# Changing a nanobody against Polycomb complex protein BMI-1-A

The binder covers a surface of BMI-1-A made mostly of loops, with the edges of helices alongside. The patch mixes hydrophobic side chains with exposed backbone and polar or charged groups. The binder is a nanobody of 125 residues, which reaches it with three loops, CDR1, CDR2 and CDR3.

Target sequence: MSLLKMPLQQLNPHIMCVLCAGYLVDATTIIECLHSFCRSCIVKYLQSSHHCPVCDAEVHKTKPLLHIRPDRPLQDIVNKLVPGLVYDETQSPPGIRRKDRKRRHCSHR

Starting nanobody: QVQLQESGGGLVQAGGSLRLSCAASGHISSIWKIGWFRQAPGKEREFVGAIIWNVGTTSYADSVKDRFTISRDNAKNTVYLEMNNLKPEDTAVYYCAANENPTRRFRRPELIDYWGQGTQVTVSS

Predicted structure:
């Protein structure tokens, strides 16, 4: 099989979370419109809005968290394309101060 | 705090193409989503499409999907609307629009934080 070469910049809109501007971590997809986000980002966002951040589709009138689902195939693709993502999260030293407040919106950093 | 300036409007034949520009200035680090609305005579402003400023993810109204494309040039702080296969019903004043808060619905004109002055697009048959 020939290597499929594609610039990562062309893939970024498809594998990044718009809410944190980082690569997807625990990719989670809105059932109604199929747009995807980091789980922590979309859960936090849906506390203040019931509409998709990308397309404004209504997620659900009253219980939006029941209308999002983990997207393991997408997360597997992201992990293969961005191999350091999982390493950074699993290798953080214990007792890291909250200096990662700047990354509060981005679950992978 | 944010100023939006459209350009590139004009007269074009049906089936033709046109590219609009929206240059953003001022406190542009606060922009979350930026995009386009249009207003035909006697009608209300309607959503055309938008791009999320820092990530580049786009969304479009159903009526222009597949014909219109939004892109950005980060170095120039400019968003483009490429309009292809234009139809007479695309005739309108096109407005650039921007929001700072991701929880405000961009498709609702009354919830938009910043508007440009508008640029006329006329599609002749």
């Amino acid at each position: 099989m020939s290597l499929l070469k594609m610039p990562l910049q062309q893939l970024n809109p498809h594998i990044m979370c718009v809410l944190c501007a980082g690569y997807l971590v625990d990719a989670t997809t809105i059932i109604e419109c199929l747009h995807s986000f980091c789980r922590s980002c979309i859960v936090k966002y849906l506390q203040s809005s019931h509409h998709c951040p990308v397309c404004d589709a209504e997620v659900h009138k009253t219980k939006p968290l029941l209308h999002i689902r983990p997207d393991r195939p997408l997360q597997d693709i992201v992990n293969k394309l961005v191999p350091g993502l999982v390493y950074d999260e699993t290798q953080s030293p214990p007792g890291i101060r909250r200096k990662d407040r700047k990354r509060r919106h981005c679950s992978h950093r | 705090q944010v100023q939006l300036q459209e350009s590139g409007g004009g007269l074009v034949q049906a089936g033709g193409s046109l590219r609009l520009s929206c240059a953003a200035s001022g406190h542009i680090s606060s922009i979350w989503k930026i995009g386009w609305f249009r207003q035909a005579p006697g009608k209300e402003r309607e959503f055309v499409g938008a791009i999320i400023w820092n990530v580049g993810t786009t969304s479009y109204a159903d009526s222009v999907k597949d014909r219109f494309t939004i892109s950005r040039d980060n170095a120039k702080n400019t968003v483009y609307l490429e309009m292809n296969n234009l139809k007479p019903e695309d005739t309108a004043v096109y407005y650039c629009a921007a929001n700072e808060n991701p929880t405000r619905r961009f498709r609702r004109p009354e919830l938009i934080d910043y508007w440009g002055q508008g640029t006329q697009v006329t599609v002749s048959s």

Residues are numbered sequentially along each chain, without an antibody numbering scheme. All structures and binding outcomes here are computed predictions, not measurements.

At the start, the binder's Lys33 in CDR1 hydrogen bonds to the backbone of target Pro53 and Val54. CDR2 covers target Val18, Ala21, Val54 and Cys55, while CDR3 runs from target Tyr45 to Asp56. Each mutant is made from the best design so far and compared with it.

## Arg105Ser

Q: Evaluate Arg105Ser: is it predicted to be a better binder, a worse binder or equivalent?

A: A better binder. In CDR3, Arg105 lies against target His51 and Asp56, and the small, neutral serine keeps only the His51 contact. The binder's Lys33 gains a salt bridge with target Asp56, while its Val55 and Thr57 lose some contact. Removing the arginine may leave the aspartate freer to pair with the lysine. Ser105 is carried forward.

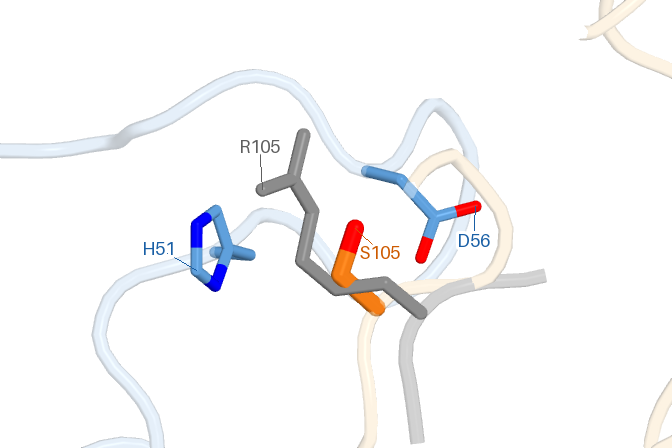
Arg105Ser beside target His51 and Asp56, with the old side chain in gray, the new one in orange and target residues in blue. Dashes in these pictures mark polar contacts in a single prediction; the text follows the consensus of the predictions, so the two can differ.

## Lys33Met/Thr57Met

Q: Choose one label for the predicted effect of Lys33Met/Thr57Met: beneficial, detrimental or neutral.

A: Detrimental, by a large margin, and the mutant cannot be placed reliably on the target. Methionine lacks the charged amino group with which Lys33 reaches target Asp56 and the backbone of Pro53 and Val54. In CDR2, Thr57 only grazes target Val18 and Val54. Losing the lysine is a plausible cause, but the two changes are not separated.

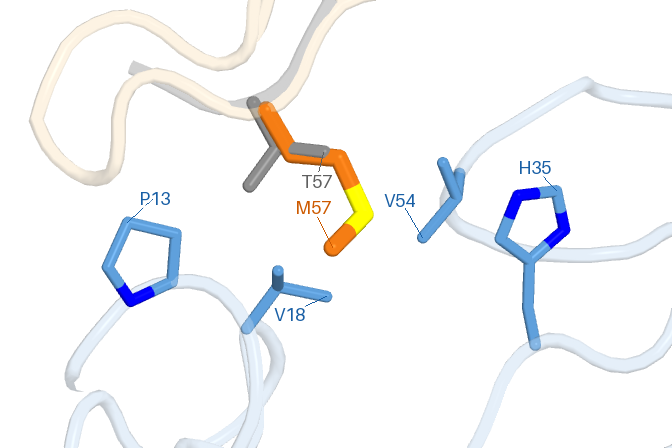
Thr57Met near target Pro13, Val18, His35 and Val54, with the mutant laid onto the earlier design's pose.

## Ser59Phe

Q: Is the Ser59Phe mutant predicted to bind more tightly than the best design so far?

A: No, far less tightly. Ser59 in CDR2 hydrogen bonds to the backbone of target Val54 and rests against Cys55. With phenylalanine, no trustworthy binding arrangement emerges. The ring cannot replace the hydroxyl's bond and is probably too large for a spot so near the target's backbone.

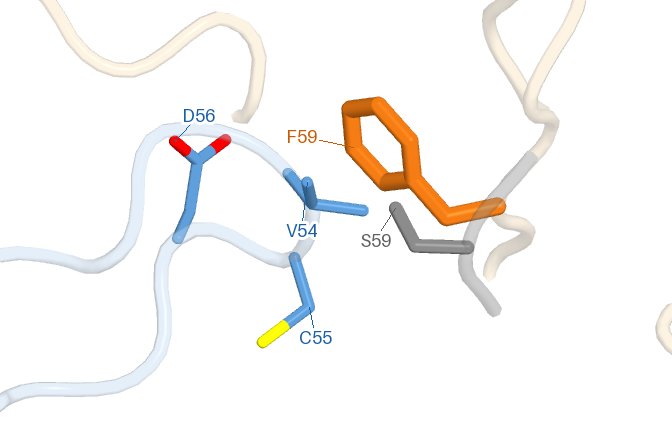
Ser59Phe with target Val54, Cys55 and Asp56.

## Trp32Phe/Lys33Arg

Q: What is the predicted binding consequence of Trp32Phe/Lys33Arg?

A: Decline. It is a steep one, leaving the binder's position uncertain. In CDR1, Trp32 sits against target Val18, and Lys33 makes its backbone bonds and salt bridge. The changes preserve aromatic character and positive charge, respectively. Arginine's broad, flat tip may fit poorly where lysine's compact one sits, though this mutant alone cannot assign the blame.

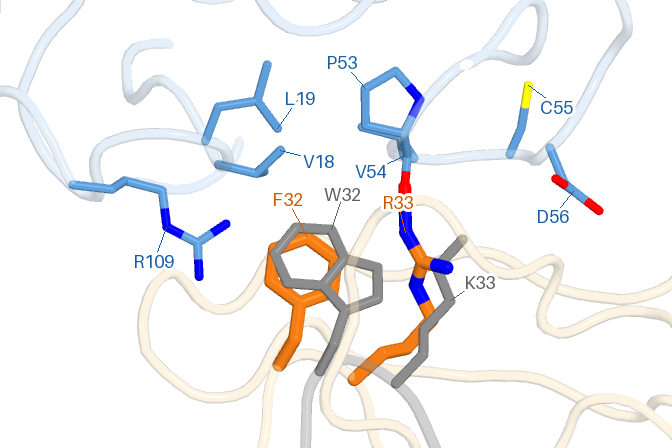
Trp32Phe/Lys33Arg with target Val18, Leu19, Pro53, Val54, Cys55, Asp56 and Arg109.

## Lys33Glu/Phe106His

Q: Evaluate Lys33Glu/Phe106His: is a better, worse or equivalent binder expected?

A: A much worse binder, with no dependable modelled complex. Glutamate puts a negative charge where Lys33 meets target Asp56 and backbone oxygens, so repulsion is a likely contributor. Phe106 in CDR3 bonds to target Asp56 through its backbone, which histidine could in principle also do. Its share of the loss is unknown.

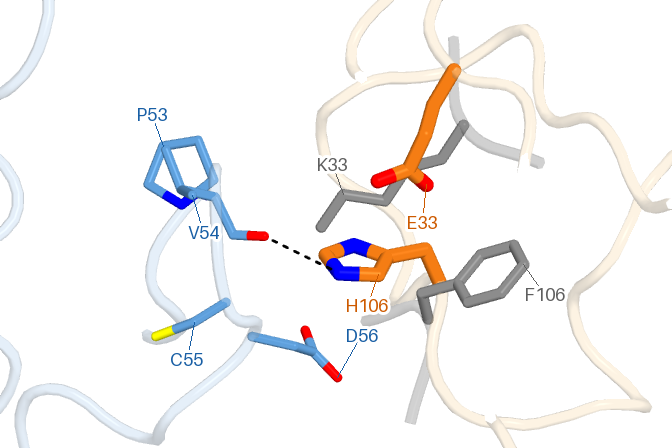
Lys33Glu/Phe106His with target Pro53, Val54, Cys55 and Asp56.

## Thr57Phe/Thr103Met

Q: Which label fits the prediction for Thr57Phe/Thr103Met: beneficial, detrimental or neutral?

A: Strongly detrimental. Thr103 in CDR3 nestles against target Tyr45, Ser48 and Ser49, with a bond from its backbone to Ser49. Thr57 lightly touches target Val18 and Val54. The mutant finds no convincing place on the target. Both replacements are larger than threonine, so either could crowd the interface.

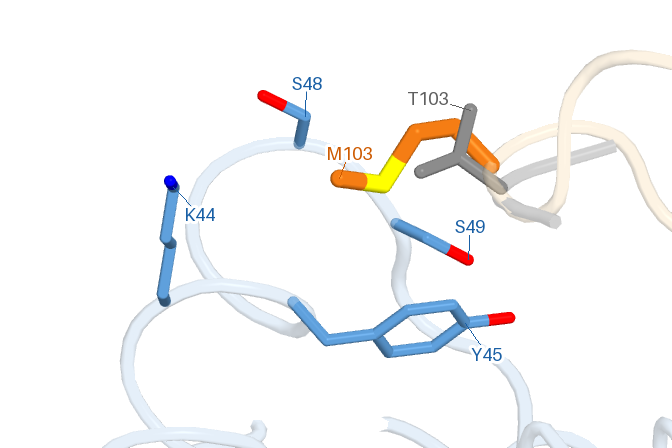
Thr103Met with target Lys44, Tyr45, Ser48 and Ser49.

## Lys33Leu/Thr103Ala

Q: Does the prediction have Lys33Leu/Thr103Ala binding more tightly than the best design so far?

A: No, much less tightly, and in a different orientation. Leu33 meets target Leu34 in place of the lysine's polar partners. Ala103 leaves the target's Tyr45 patch and only brushes His35, Val54 and Cys55. Stripping contacts from two loops at once probably leaves too little to hold the original arrangement.

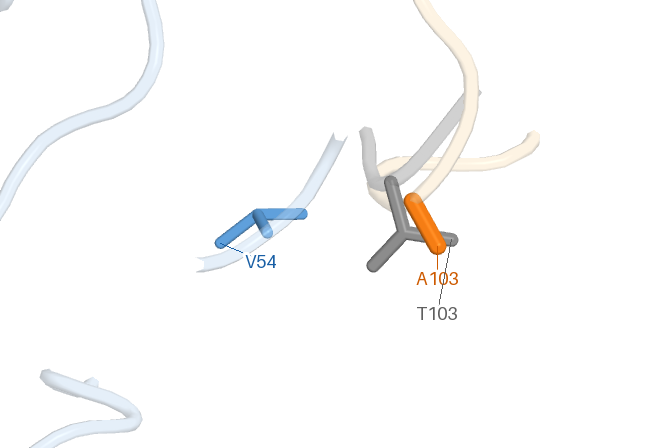
Thr103Ala near target Val54, with the old binder laid onto the new pose.

## Ser105Asp

Q: What verdict describes the predicted effect of Ser105Asp on binding?

A: Decline. The drop is large and the binder shifts. Ser105 touches target His51, whereas Asp105 lies against target Tyr45 and Ser49, bonds to Ser49 and sits close to the like charge of Asp56.

The binder's Ser59 trades its bond to target Val54 for one to Asp56, and its Arg107 gains contact with target His51. Binder Ile52 loses target Val18, and binder Pro102 loses its bond to target Tyr45. Charge repulsion may drive this rearrangement, which the new contacts do not make up for.

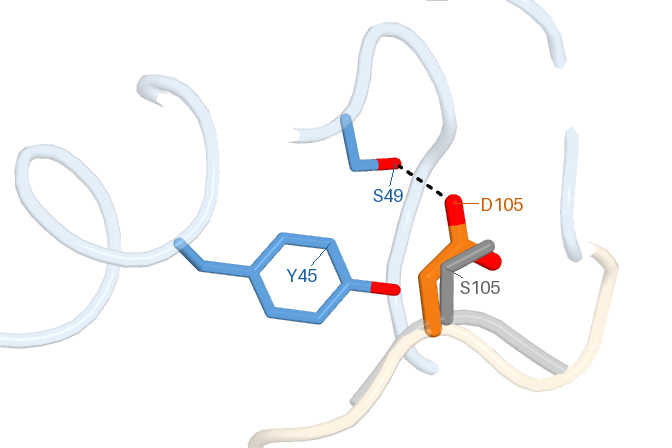
Ser105Asp with target Tyr45 and Ser49, with the old binder laid onto the new pose.

## Ser59Leu/Arg107Tyr

Q: Evaluate Ser59Leu/Arg107Tyr: better, worse or equivalent in predicted binding?

A: Far worse, with no reliable placement. Leucine removes the hydroxyl that links Ser59 to the backbone of target Val54. Tyrosine replaces Arg107 in CDR3, which bonds to the backbone of target Cys55 and lies against Asp56. The result agrees with Ser59Phe in suggesting that position 59 dislikes bulk, although either change could be responsible.

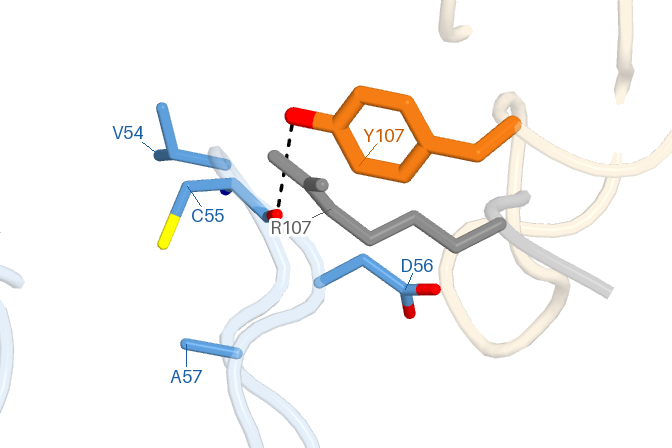
Arg107Tyr with target Val54, Cys55, Asp56 and Ala57.

## Arg107Asp

Q: Label the predicted effect of Arg107Asp: beneficial, detrimental or neutral?

A: Detrimental. Asp107 still touches target Asp56, but the arginine's hydrogen bond to the backbone of target Cys55 is gone. Aspartate cannot donate that bond, and it brings negative charge to an acidic spot. Both effects plausibly contribute.

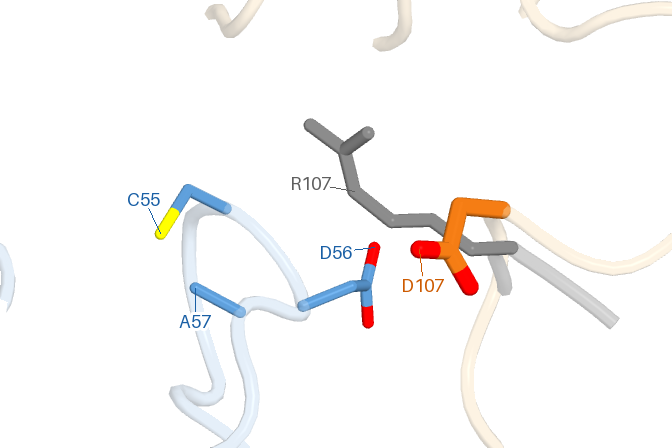
Arg107Asp with target Cys55, Asp56 and Ala57.

## Ser105Asp/Phe106Lys

Q: Is Ser105Asp/Phe106Lys expected to bind more tightly than the best design so far?

A: No, far less tightly, and its position on the target is unresolved. Before the changes, Ser105 touches target His51 and the backbone of Phe106 bonds to target Asp56. Asp105 is already very damaging alone, and a neighbouring lysine does not rescue it. The lysine's own effect remains unclear.

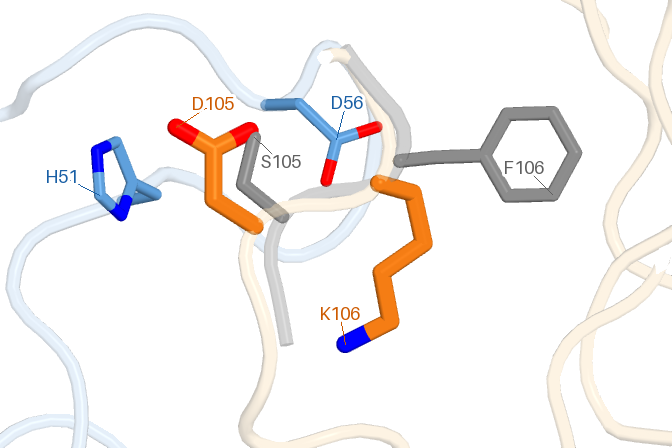
Ser105Asp/Phe106Lys near target His51 and Asp56, with the mutant laid onto the earlier design's pose.

## Thr58Phe

Q: Give a verdict on the predicted binding consequence of Thr58Phe.

A: Decline. It is severe, and no credible complex is modelled. Thr58 in CDR2 makes only glancing contact with target Val54, so the contacts do not explain a loss this large.

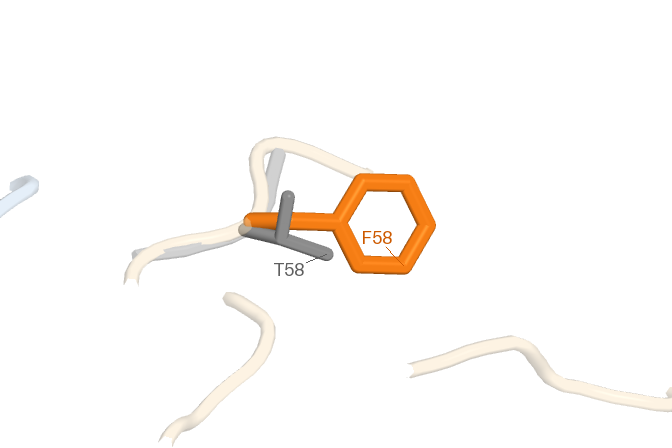
Thr58Phe, with the mutant laid onto the earlier design's pose and no target residue close enough to be drawn.

## Trp32Phe/Asn54Arg

Q: Evaluate Trp32Phe/Asn54Arg: is the predicted binder better, worse or equivalent?

A: Better. Phe32 keeps the tryptophan's contact with target Val18. In CDR2, Asn54 has no consistent partner, but the longer Arg54 reaches target Ala21. Binder Val55 gains target Met16 and Ala21, and binder Thr57 bonds to the backbone of target Pro13, while binder Ser105 loses target His51.

Closer seating of CDR2 may explain the gain, though neither change can take the credit alone. Since Phe32 is tolerated here, Lys33Arg becomes the likelier cause of the earlier Trp32Phe/Lys33Arg loss. Phe32 and Arg54 are carried forward.

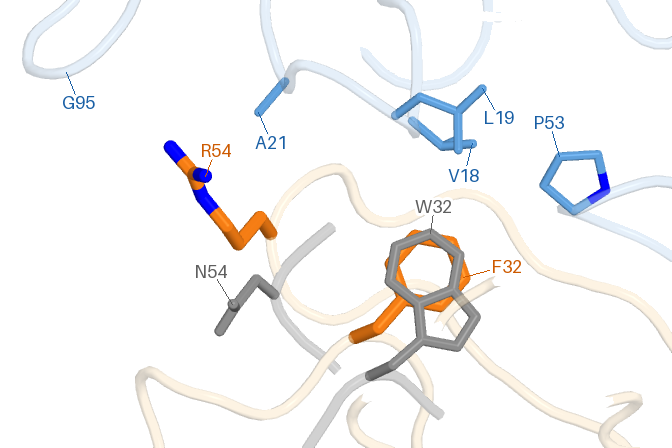
Trp32Phe/Asn54Arg with target Val18, Leu19, Ala21, Pro53 and Gly95.

## Gly56His/Phe106Ile

Q: Choose a label for Gly56His/Phe106Ile: predicted to be beneficial, detrimental or neutral?

A: Highly detrimental. The binder's Gly56 in CDR2 skims target Pro13, and histidine there finds no lasting partner. Ile106 only grazes target Asp56, losing the backbone bond that Phe106 makes. Binder Ser105 picks up a bond to that aspartate, but binder Ser59 loses packing against target Val54. The branched isoleucine may reshape CDR3, though the histidine could also contribute.

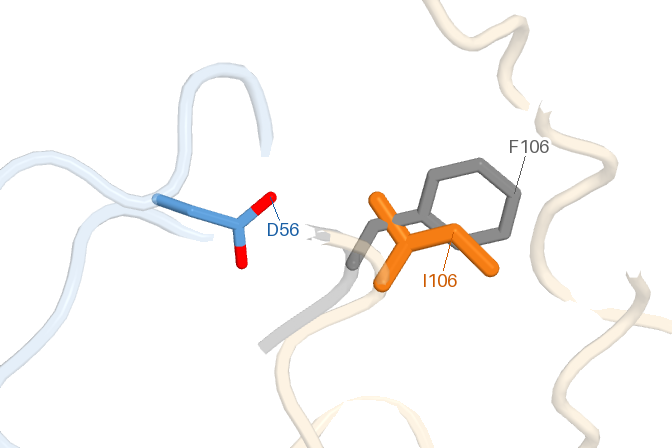
Phe106Ile with target Asp56.

## Thr57Val/Ser105Leu

Q: Is Thr57Val/Ser105Leu predicted to bind more tightly than the best design so far?

A: Yes, more tightly. Valine, about the size of threonine, gives up the hydrogen bond to the backbone of target Pro13 and settles against target Pro13, Val18 and Val54. Ser105 only just reaches target Asp56, whereas Leu105 rests against both His51 and Asp56. Binder Phe32 also gains target Pro53, and the backbone of binder Arg107 bonds to target Asp56.

Valine seems suited to its hydrophobic neighbours, and leucine fills space without adding charge, but their contributions are not separated. Both are carried forward.

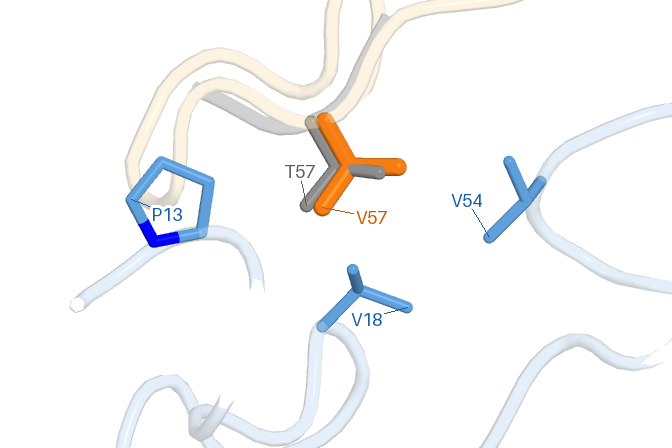
Thr57Val with target Pro13, Val18 and Val54.

## Gly56Tyr

Q: Describe the predicted binding consequence of Gly56Tyr.

A: None. The mutant fares about the same, and tyrosine, like the binder's Gly56, has only slight contact with target Pro13. The ring apparently finds little to engage, so glycine stays. This tolerance also hints that Phe106Ile is the more harmful half of Gly56His/Phe106Ile.

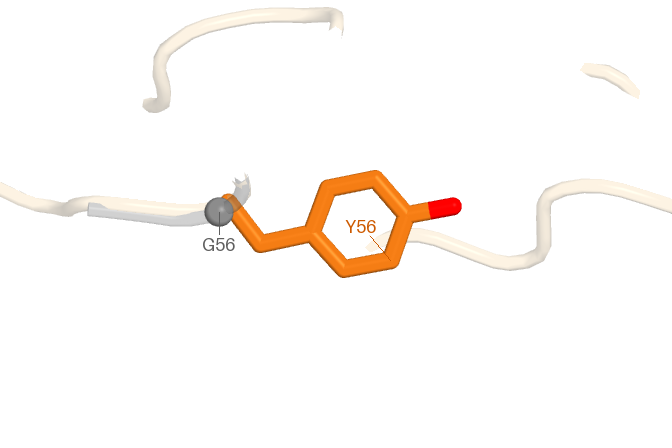
Gly56Tyr, with no target residue close enough to be drawn.

## The best design and what the target wants

The best design overall carries Trp32Phe/Asn54Arg/Thr57Val/Ser105Leu, with position 105 having begun as arginine. It is predicted to bind far better than the starting nanobody, and its modelled interface is confident.

Final sequence: QVQLQESGGGLVQAGGSLRLSCAASGHISSIFKIGWFRQAPGKEREFVGAIIWRVGVTSYADSVKDRFTISRDNAKNTVYLEMNNLKPEDTAVYYCAANENPTRLFRRPELIDYWGQGTQVTVSS

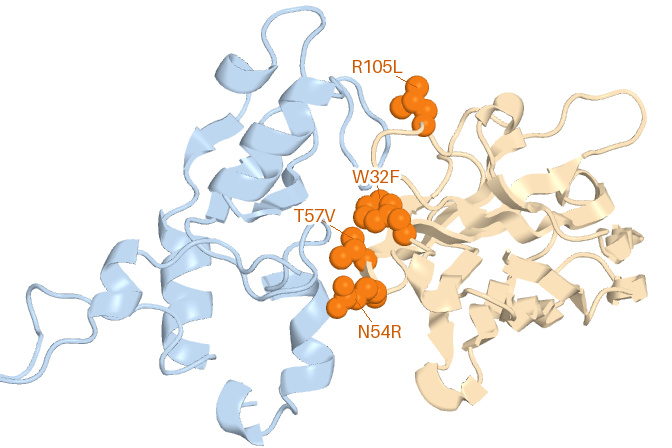
The whole final complex, with the target in pale blue, the binder in pale orange and side chains that differ from the start as orange spheres.

The predictions favor a polar core around the target's loop from Pro53 to Asp56. The binder supplies Lys33 for backbone bonds and a salt bridge, a small hydroxyl at Ser59, and a positive hydrogen bond donor at Arg107. Binder Phe106 adds a backbone bond to target Asp56. Every mutant that replaces one of these fares worse, although only positions 59 and 107 are changed alone.

Beside that core, the predictions favor hydrophobic cover for target Pro13, Val18, Ala21, Pro53 and Val54. It comes from the binder's aromatic Phe32, its branched Ile52, Val55 and Val57, and the long side chain of Arg54. In CDR3, Pro102 and the compact Thr103 hold target Tyr45, and position 105 does best uncharged, as serine or leucine.

The predictions disfavor negative charge near target Asp56, most clearly at binder positions 105 and 107, and large rings at binder positions 58 and 59. Bulk at 57 and 103 and any replacement of Lys33, even by arginine, are also best avoided, though that evidence comes only from paired changes.